The target was a Shewanella protein containing a GreA/GreB transcription elongation factor C-terminal domain: MNKSILLTEILKQLDAIKLSAEKAANQAHETATHSETVARSKYETFGLEASYLAHGQAQRVAQCSMDLKAFTELNLCAFNDETPIGLGALVVIMDEKDDEQSLFIGPGAGGVKFSMKVDNQALAEDVEVMVITPSSPLGNALMGRMLDDTVVINIGDNRKEYEIIAVY

The starting design was an 82-residue minibinder: MLAIDEILELFMAATDGKPTPYTIEELIEILEDTIDAIEKAESGEEMTEDQLDFYIKMAYDEPEWIKGQAKALLRFLKKQAQ

This is the structural model for those sequences.
Amino acid sequence: MNKSILLTEILKQLDAIKLSAEKAANQAHETATHSETVARSKYETFGLEASYLAHGQAQRVAQCSMDLKAFTELNLCAFNDETPIGLGALVVIMDEKDDEQSLFIGPGAGGVKFSMKVDNQALAEDVEVMVITPSSPLGNALMGRMLDDTVVINIGDNRKEYEIIAVY
Amino acid sequence: MLAIDEILELFMAATDGKPTPYTIEELIEILEDTIDAIEKAESGEEMTEDQLDFYIKMAYDEPEWIKGQAKALLRFLKKQAQ
């Protein structure tokens, strides 16, 4: 696994999300300021919701900028069977249904996902990767763990269990 | 459940008259389930497996932002469907 390629792809995804949020903010702002072609009272109500949507998307743009900086400053470390999981690790987990998921533990951008080739070979399957942060329930449960450990996440009385099957 | 950015992009495409894979009613249901998942996680109530998965992987870092955007978009869509 070449984590430099992984990091480059994360930066690319963050740039794309930032651009999409900018576009969404602009469209919501234009909707909020559009002159009346429908009932005025109804349009004024849409203006408030659209203004709130535009503000929220502008907040997303700012968050993406902070995340881009954090990933640019991230020092990649190699992880192996004997290295405790930490920031910058790529972790493969398996749930109780034997479904696998690849997770990158990053300094931000939790929930960002994308597909990439794992070993840079023409016949390699694409792998979906999701970024999680150490502050998330799943990220927090993984920090400090080792290959083959089992982690349990509880949200109230809801319980989810995973096995760590690979670390890079 | 979809990330709110994806739902917002679909909504903006629909207002430009572009095709989307979801009806407005389907988007309303997705947004309501997104809000419900976050509120159940916050209260400790029983969640579906899909809701729990969404929360622990995607929503935890920004639950107030997600709820705020979802509620505003939901109100927008419901008024448009009238």

The site had two faces. On one, binder helix 3 lay against a hydrophobic patch formed by target Pro137, Leu138, Ile153, Ile155 and Tyr162, with Lys97 and Lys160 nearby. On the other, binder helices 1 and 4 met the target's helices, chiefly along Phe46, Glu49, Leu53, Gly56, Gln57 and Arg60. All structures and outcomes here were computed, and experiments might show otherwise.

With glutamate in place of binder Lys57, histidine in place of Tyr60 and lysine in place of Glu62, predicted affinity hardly moved. Glu57 kept the hydrogen bond to target Gln101 but left Leu138, His60 traded target Pro137 for Gly110, and the salt bridge to target Arg60 disappeared. A new bridge from binder Asp53 to target Lys160 may have compensated. The starting design remained the reference, the best so far and the parent of each mutant until displaced.

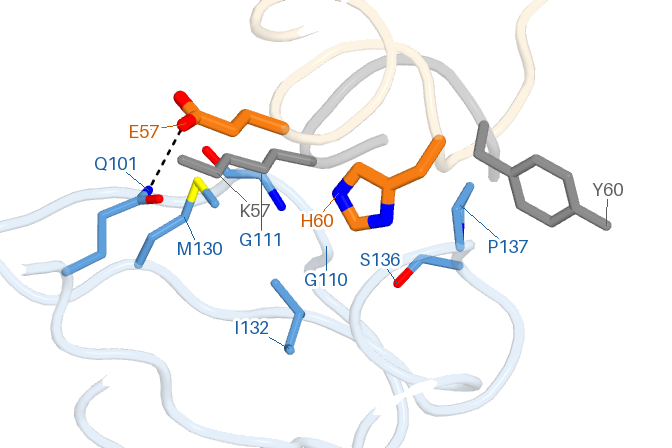
Glutamate and histidine in place of Lys57 and Tyr60, near target Gln101 and Ser136, with old side chains gray, new ones orange and target residues blue. Throughout, dashed lines are the polar contacts of just the one model drawn; a bond that most other predictions lack is treated as absent in the text.

In the mutant with histidine in place of Gln80, the modelled hold on the target was essentially unchanged. This helix 4 glutamine had only grazed target Phe46, and histidine found no lasting partner, so little seemed at stake.

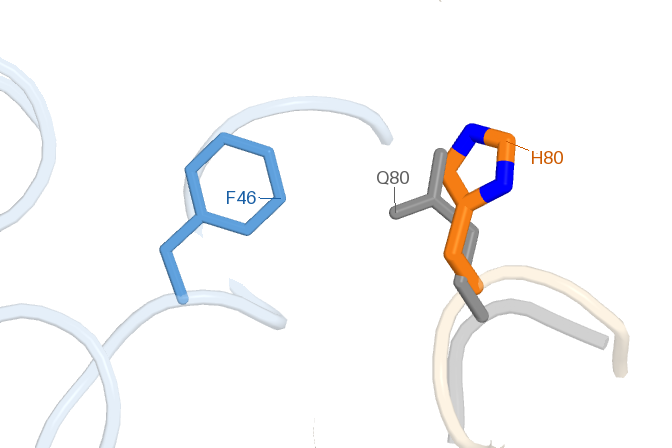
Histidine in place of Gln80, beside target Phe46.

Serine in place of both Glu9 and Glu62, with valine in place of Leu52, registered as flat in predicted affinity. Position 9 had no stable contact either way, and the smaller Val52 exchanged target Ile155 for Lys160. The bridge from binder Glu62 to target Arg60 was lost again, suggesting that it was dispensable.

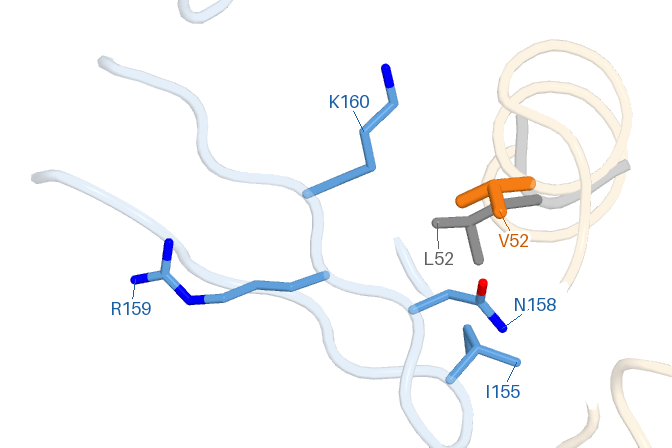
Valine in place of Leu52, near target Ile155, Asn158 and Lys160.

According to the model, aspartate in place of Leu52 and methionine in place of both Asp53 and Tyr60 decreased binding. Asp52 formed a salt bridge with target Lys160 but left Ile155 and Asn158, and binder Met47 also lost that asparagine. Met60 retained the tyrosine's partners, while Met53 stayed peripheral. A charge beside the hydrophobic patch was a plausible cause, though not tested alone.

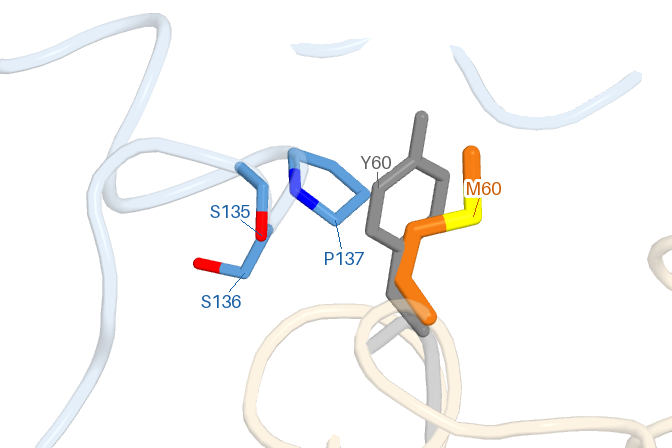
Methionine in place of Tyr60, near target Ser135, Ser136 and Pro137.

Relative to the reference, lysine in place of Glu46, aspartate in place of Glu49 and alanine in place of Met58 scarcely altered the predicted association. The shorter Asp49 still paired with target Lys97 but no longer with Lys160, and Ala58 lost target Met130. A new backbone hydrogen bond between binder Gly44 and target Asp157 may have offset this.

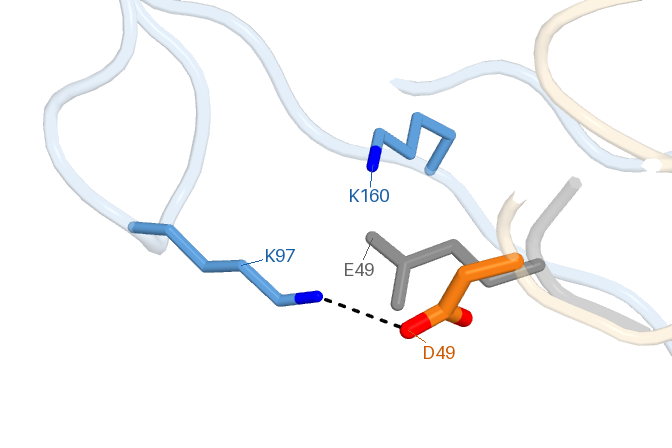
Aspartate in place of Glu49, with target Lys97 and Lys160.

In a word, the prediction for leucine in place of Asp5 was neutral. The leucine gave helix 1 a closer hydrophobic contact with target Ile17, while binder Phe76 slipped off target Glu49. None of the replacements so far was retained.

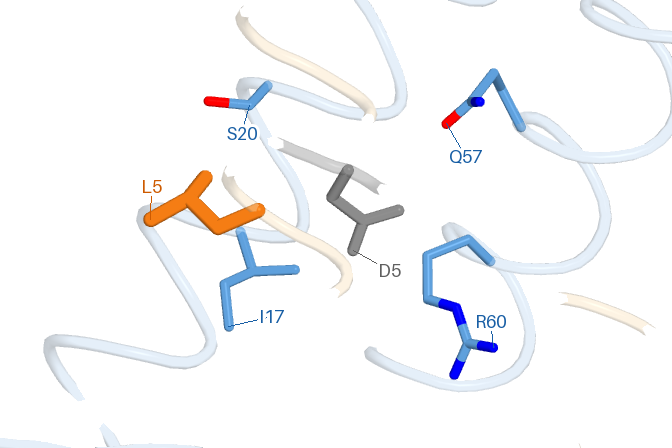
Leucine in place of Asp5, near target Ile17 and Arg60.

With arginine in place of Trp65, predicted affinity rose, and this mutant became the reference. Local contacts did not explain why: the helix 4 tryptophan had rested on target Gly56 and Arg60 and hydrogen-bonded to the Gly56 backbone, whereas arginine held nothing steadily. The benefit may have been indirect, since binder Tyr60 gained a backbone hydrogen bond with target Ser135.

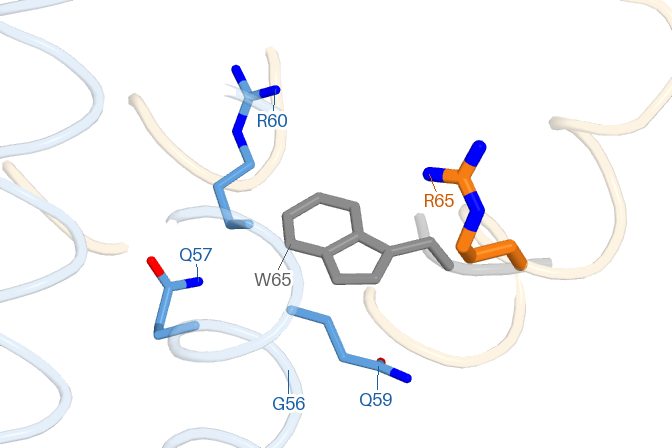
Arginine in place of Trp65, near target Gly56 and Arg60.

In the mutant with methionine in place of Gln80, the computed hold was weaker. Neither side chain engaged the target consistently, leaving no local explanation. Farther off, binder Ile56 lost target Ile155 and Tyr162, and the backbone bond to target Ser135 vanished.

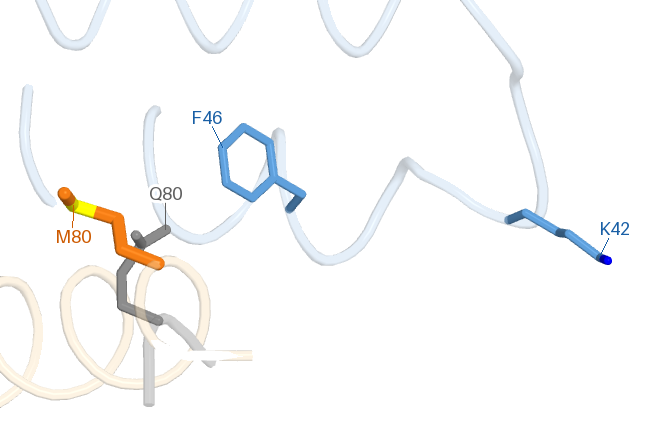
Methionine in place of Gln80, with target Lys42 and Phe46.

Tryptophan in place of both Leu8 and Lys57, with phenylalanine in place of Ala72, registered a steep fall in predicted affinity. Trp57 spread onto target Ile93, Leu103 and Tyr162, and both Trp8 and Phe72 reached target Leu53. However, the binder shifted and lost its backbone hydrogen bonds to target Leu138 and Ser135. The combined bulk probably kept it from seating as before.

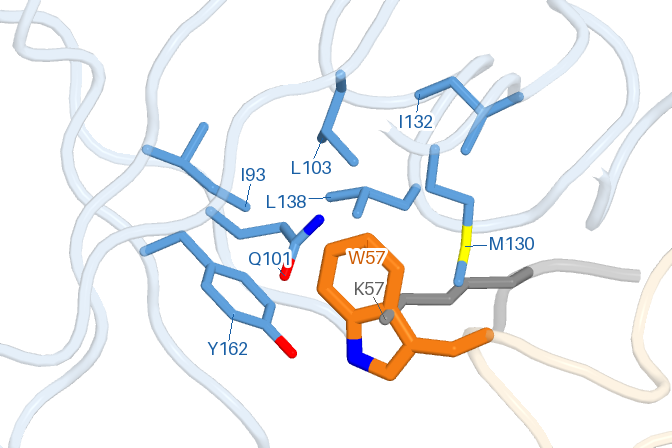
Tryptophan in place of Lys57, among target Ile93, Gln101, Leu103 and Met130.

The model indicated that glutamate in place of Asp16, phenylalanine in place of Ala41 and threonine in place of Tyr60 greatly decreased binding. In the loop after helix 3, Thr60 surrendered the backbone bond and most contact with target Ser135 through Pro137. Phe41 reached target Ile155 from helix 2, while binder Leu52 and Ile56 both lost it, perhaps crowded out by the ring. Either disturbance could have been responsible.

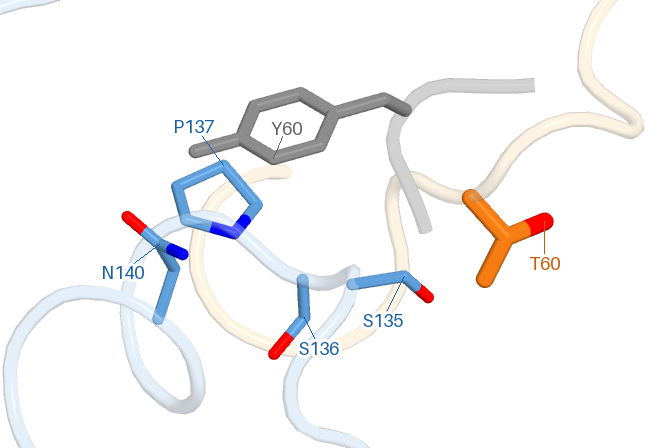
Threonine in place of Tyr60, near target Ser135, Ser136 and Pro137.

Compared with the reference, leucine in place of Glu6, isoleucine in place of Glu46 and asparagine in place of Ile56 sharply weakened the predicted association. Leu6 had no regular partner, and Ile46 met target Asp157. Asn56 kept the backbone bond to target Leu138 and contact with Ile153, but lost the packing against Pro137, Leu138, Ile155 and Tyr162. A polar amide presumably suited this greasy surface poorly.

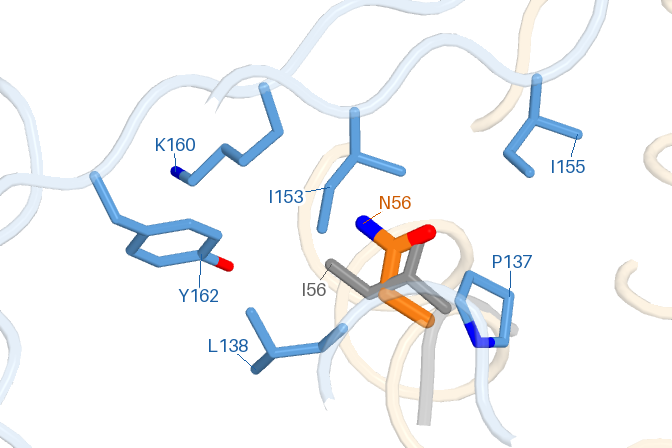
Asparagine in place of Ile56, among target Pro137, Leu138, Ile153 and Ile155.

For aspartate in place of Glu46, asparagine in place of Ile56 and valine in place of Ala59, the computed verdict was, in short, much worse. Positions 46 and 59 remained marginal, while Asn56 again lost target Ile155 and Tyr162. The repeat with different companions pointed toward the loss of isoleucine, without isolating it.

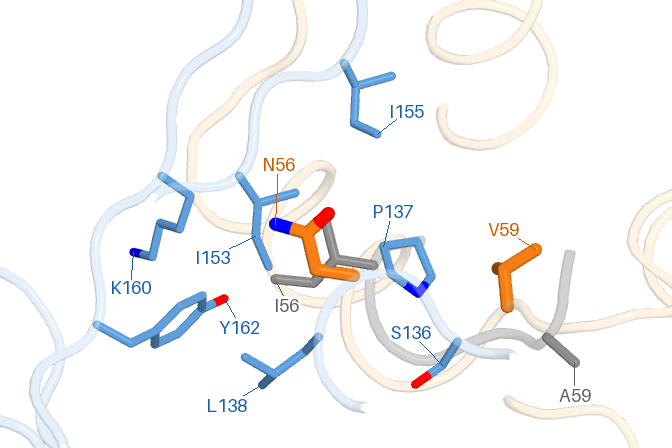
Asparagine and valine in place of Ile56 and Ala59, near target Ser136, Pro137 and Ile153.

With alanine in place of Glu9, phenylalanine in place of Leu52 and glycine in place of Ala59, predicted affinity moved downward. Phe52 added target Arg159 and Lys160 to the leucine's partners, but binder Ile56 lost target Ile155 and the backbone bond to target Ser135 broke. Glycine may also have loosened helix 3, so the ring's own effect was unclear.

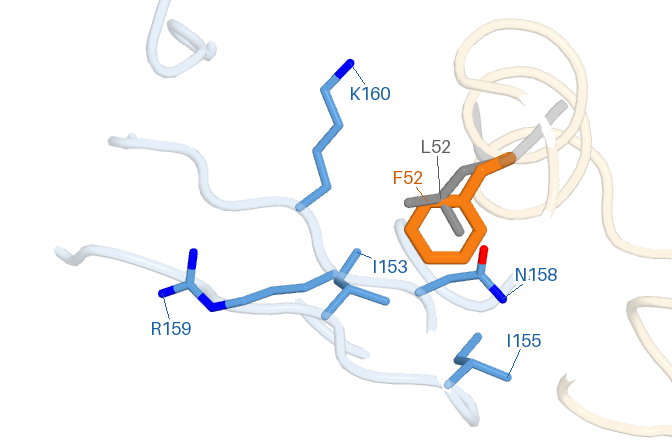
Phenylalanine in place of Leu52, near target Ile155, Arg159 and Lys160.

In the mutant with glycine in place of Tyr60, isoleucine in place of Phe76 and methionine in place of Gln80, the modelled hold was stronger, and all three entered the reference. Ile76 exchanged target Phe46 for Leu53, while Met80 took up Phe46. Gly60 only brushed the target, but binder Tyr55 now covered target Pro137. Better hydrophobic coverage along helix 4 may have helped, although methionine alone had been unfavorable.

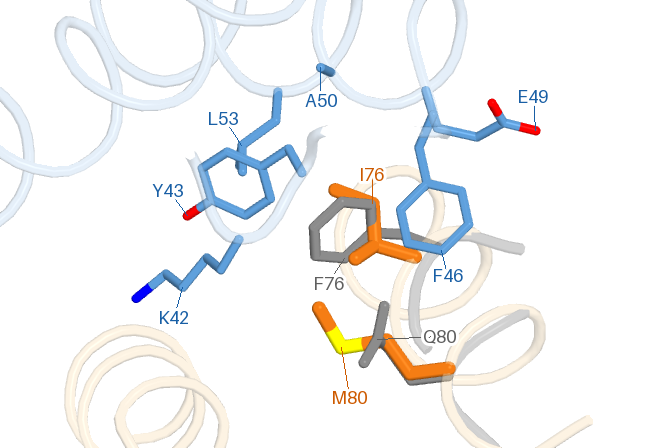
Isoleucine and methionine in place of Phe76 and Gln80, near target Phe46, Glu49 and Leu53.

Leucine in place of Ala3, tryptophan in place of Asp16 and histidine in place of Arg65 came back far down in predicted affinity. In this reference, binder Arg65 lay against target Arg60 despite their like charges and hydrogen-bonded to target Gln63. Histidine gave up both for target Gly56. New contacts from Leu3 to target Gly111 and Trp16 to target Gln27 did not rescue the mutant, and the blame could not be apportioned.

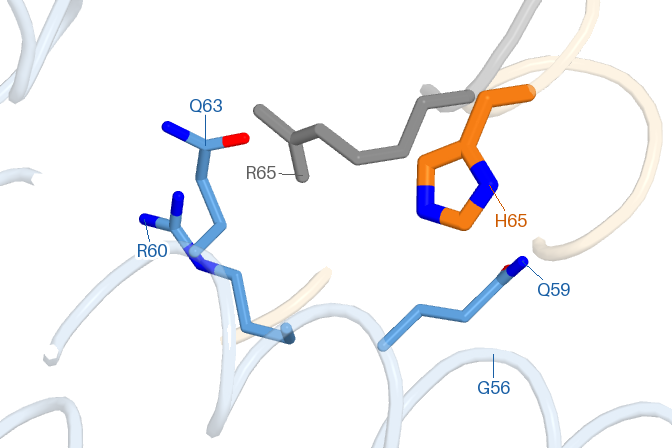
Histidine in place of Arg65, near target Gly56, Arg60 and Gln63.

By the model's account, aspartate in place of Glu9, alanine in place of Glu49 and asparagine in place of Arg65 greatly reduced binding. Asp9 preserved a hydrogen bond to target Ser20. Ala49, however, forfeited the salt bridges to target Lys97 and Lys160, and Asn65 lost target Arg60 and Gln63. Losing contacts on both faces probably accounted for the drop.

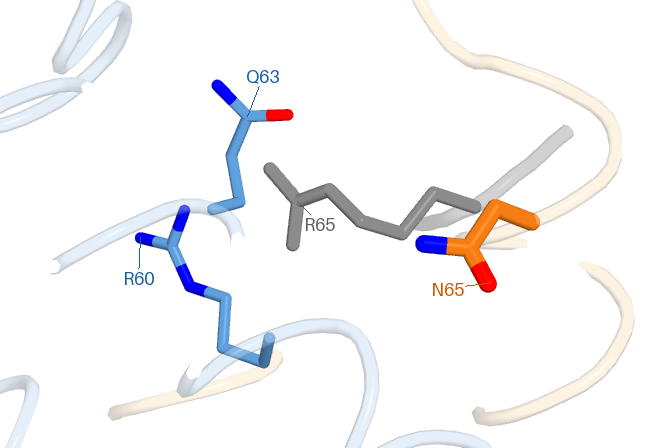
Asparagine in place of Arg65, with target Arg60 and Gln63.

Relative to the reference, phenylalanine in place of Leu52, tryptophan in place of Arg65 and methionine in place of Leu73 strengthened the predicted association, and all were carried forward. Phe52 again lay across target Ile155 and Asn158 through Lys160, this time also reaching Ile153. Trp65 recovered its hydrogen bond to the target Gly56 backbone and removed a positive charge beside target Arg60, while Met73 stayed on target Leu53. Since arginine had earlier beaten tryptophan, either the preference depended on context or the other replacements supplied the gain.

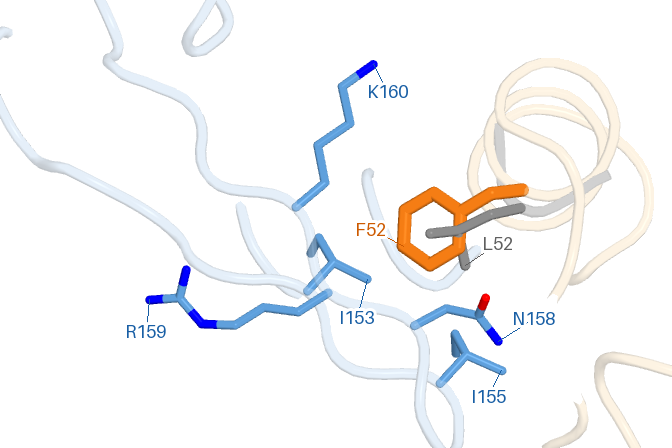
Phenylalanine in place of Leu52, among target Ile153, Ile155, Asn158 and Lys160.

Summed up in a word, the prediction for valine in place of both Leu8 and Thr15, with tyrosine in place of Phe11, was neutral. Val8 lost target Ala24 but kept Gln57, Tyr11 remained against target Leu53, and Val15 gained target Gln27. These helix 1 exchanges apparently balanced, and the reference stood.

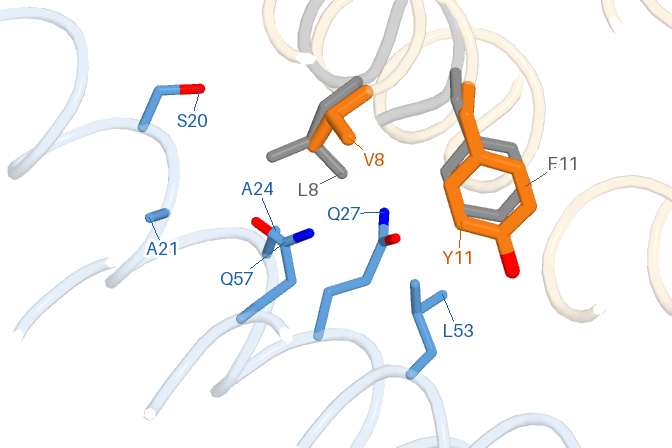
Valine and tyrosine in place of Leu8 and Phe11, near target Ala24, Leu53 and Gln57.

The best design overall ranked far above the start in predicted binding and differed from it by Phe52, Gly60, Met73, Ile76 and Met80: MLAIDEILELFMAATDGKPTPYTIEELIEILEDTIDAIEKAESGEEMTEDQFDFYIKMAGDEPEWIKGQAKAMLRILKKMAQ

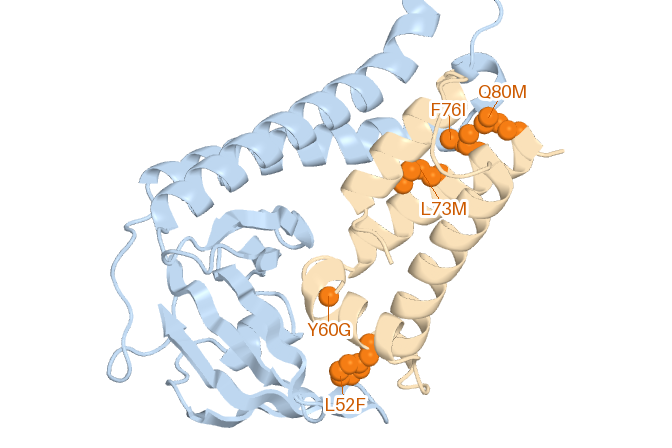
The final complex, with the target pale blue, the binder pale orange and side chains that differ from the start as orange spheres.

On the hydrophobic face, the predictions favored isoleucine at binder position 56, seated among target Pro137, Leu138, Ile153 and Tyr162 with its backbone bonded to Leu138. They also favored an acid at binder position 49, facing the target lysines, and a nonpolar residue at 52, where phenylalanine fared well in one combination and poorly in another. The binder did not require a ring at 60 or a salt bridge from 62.

On the helical face, the preferred design placed nonpolar side chains at 73 and 76 against target Leu53 and Phe46, kept binder Gln69 bonded to target Gln57, and had tryptophan at 65, where arginine had also served. The things to avoid, mostly inferred from combined replacements, were polar residues at binder positions 52 and 56, loss of the acid at 49, shorter polar side chains at 65, and added aromatic bulk that gained contacts while displacing those already holding the interface together.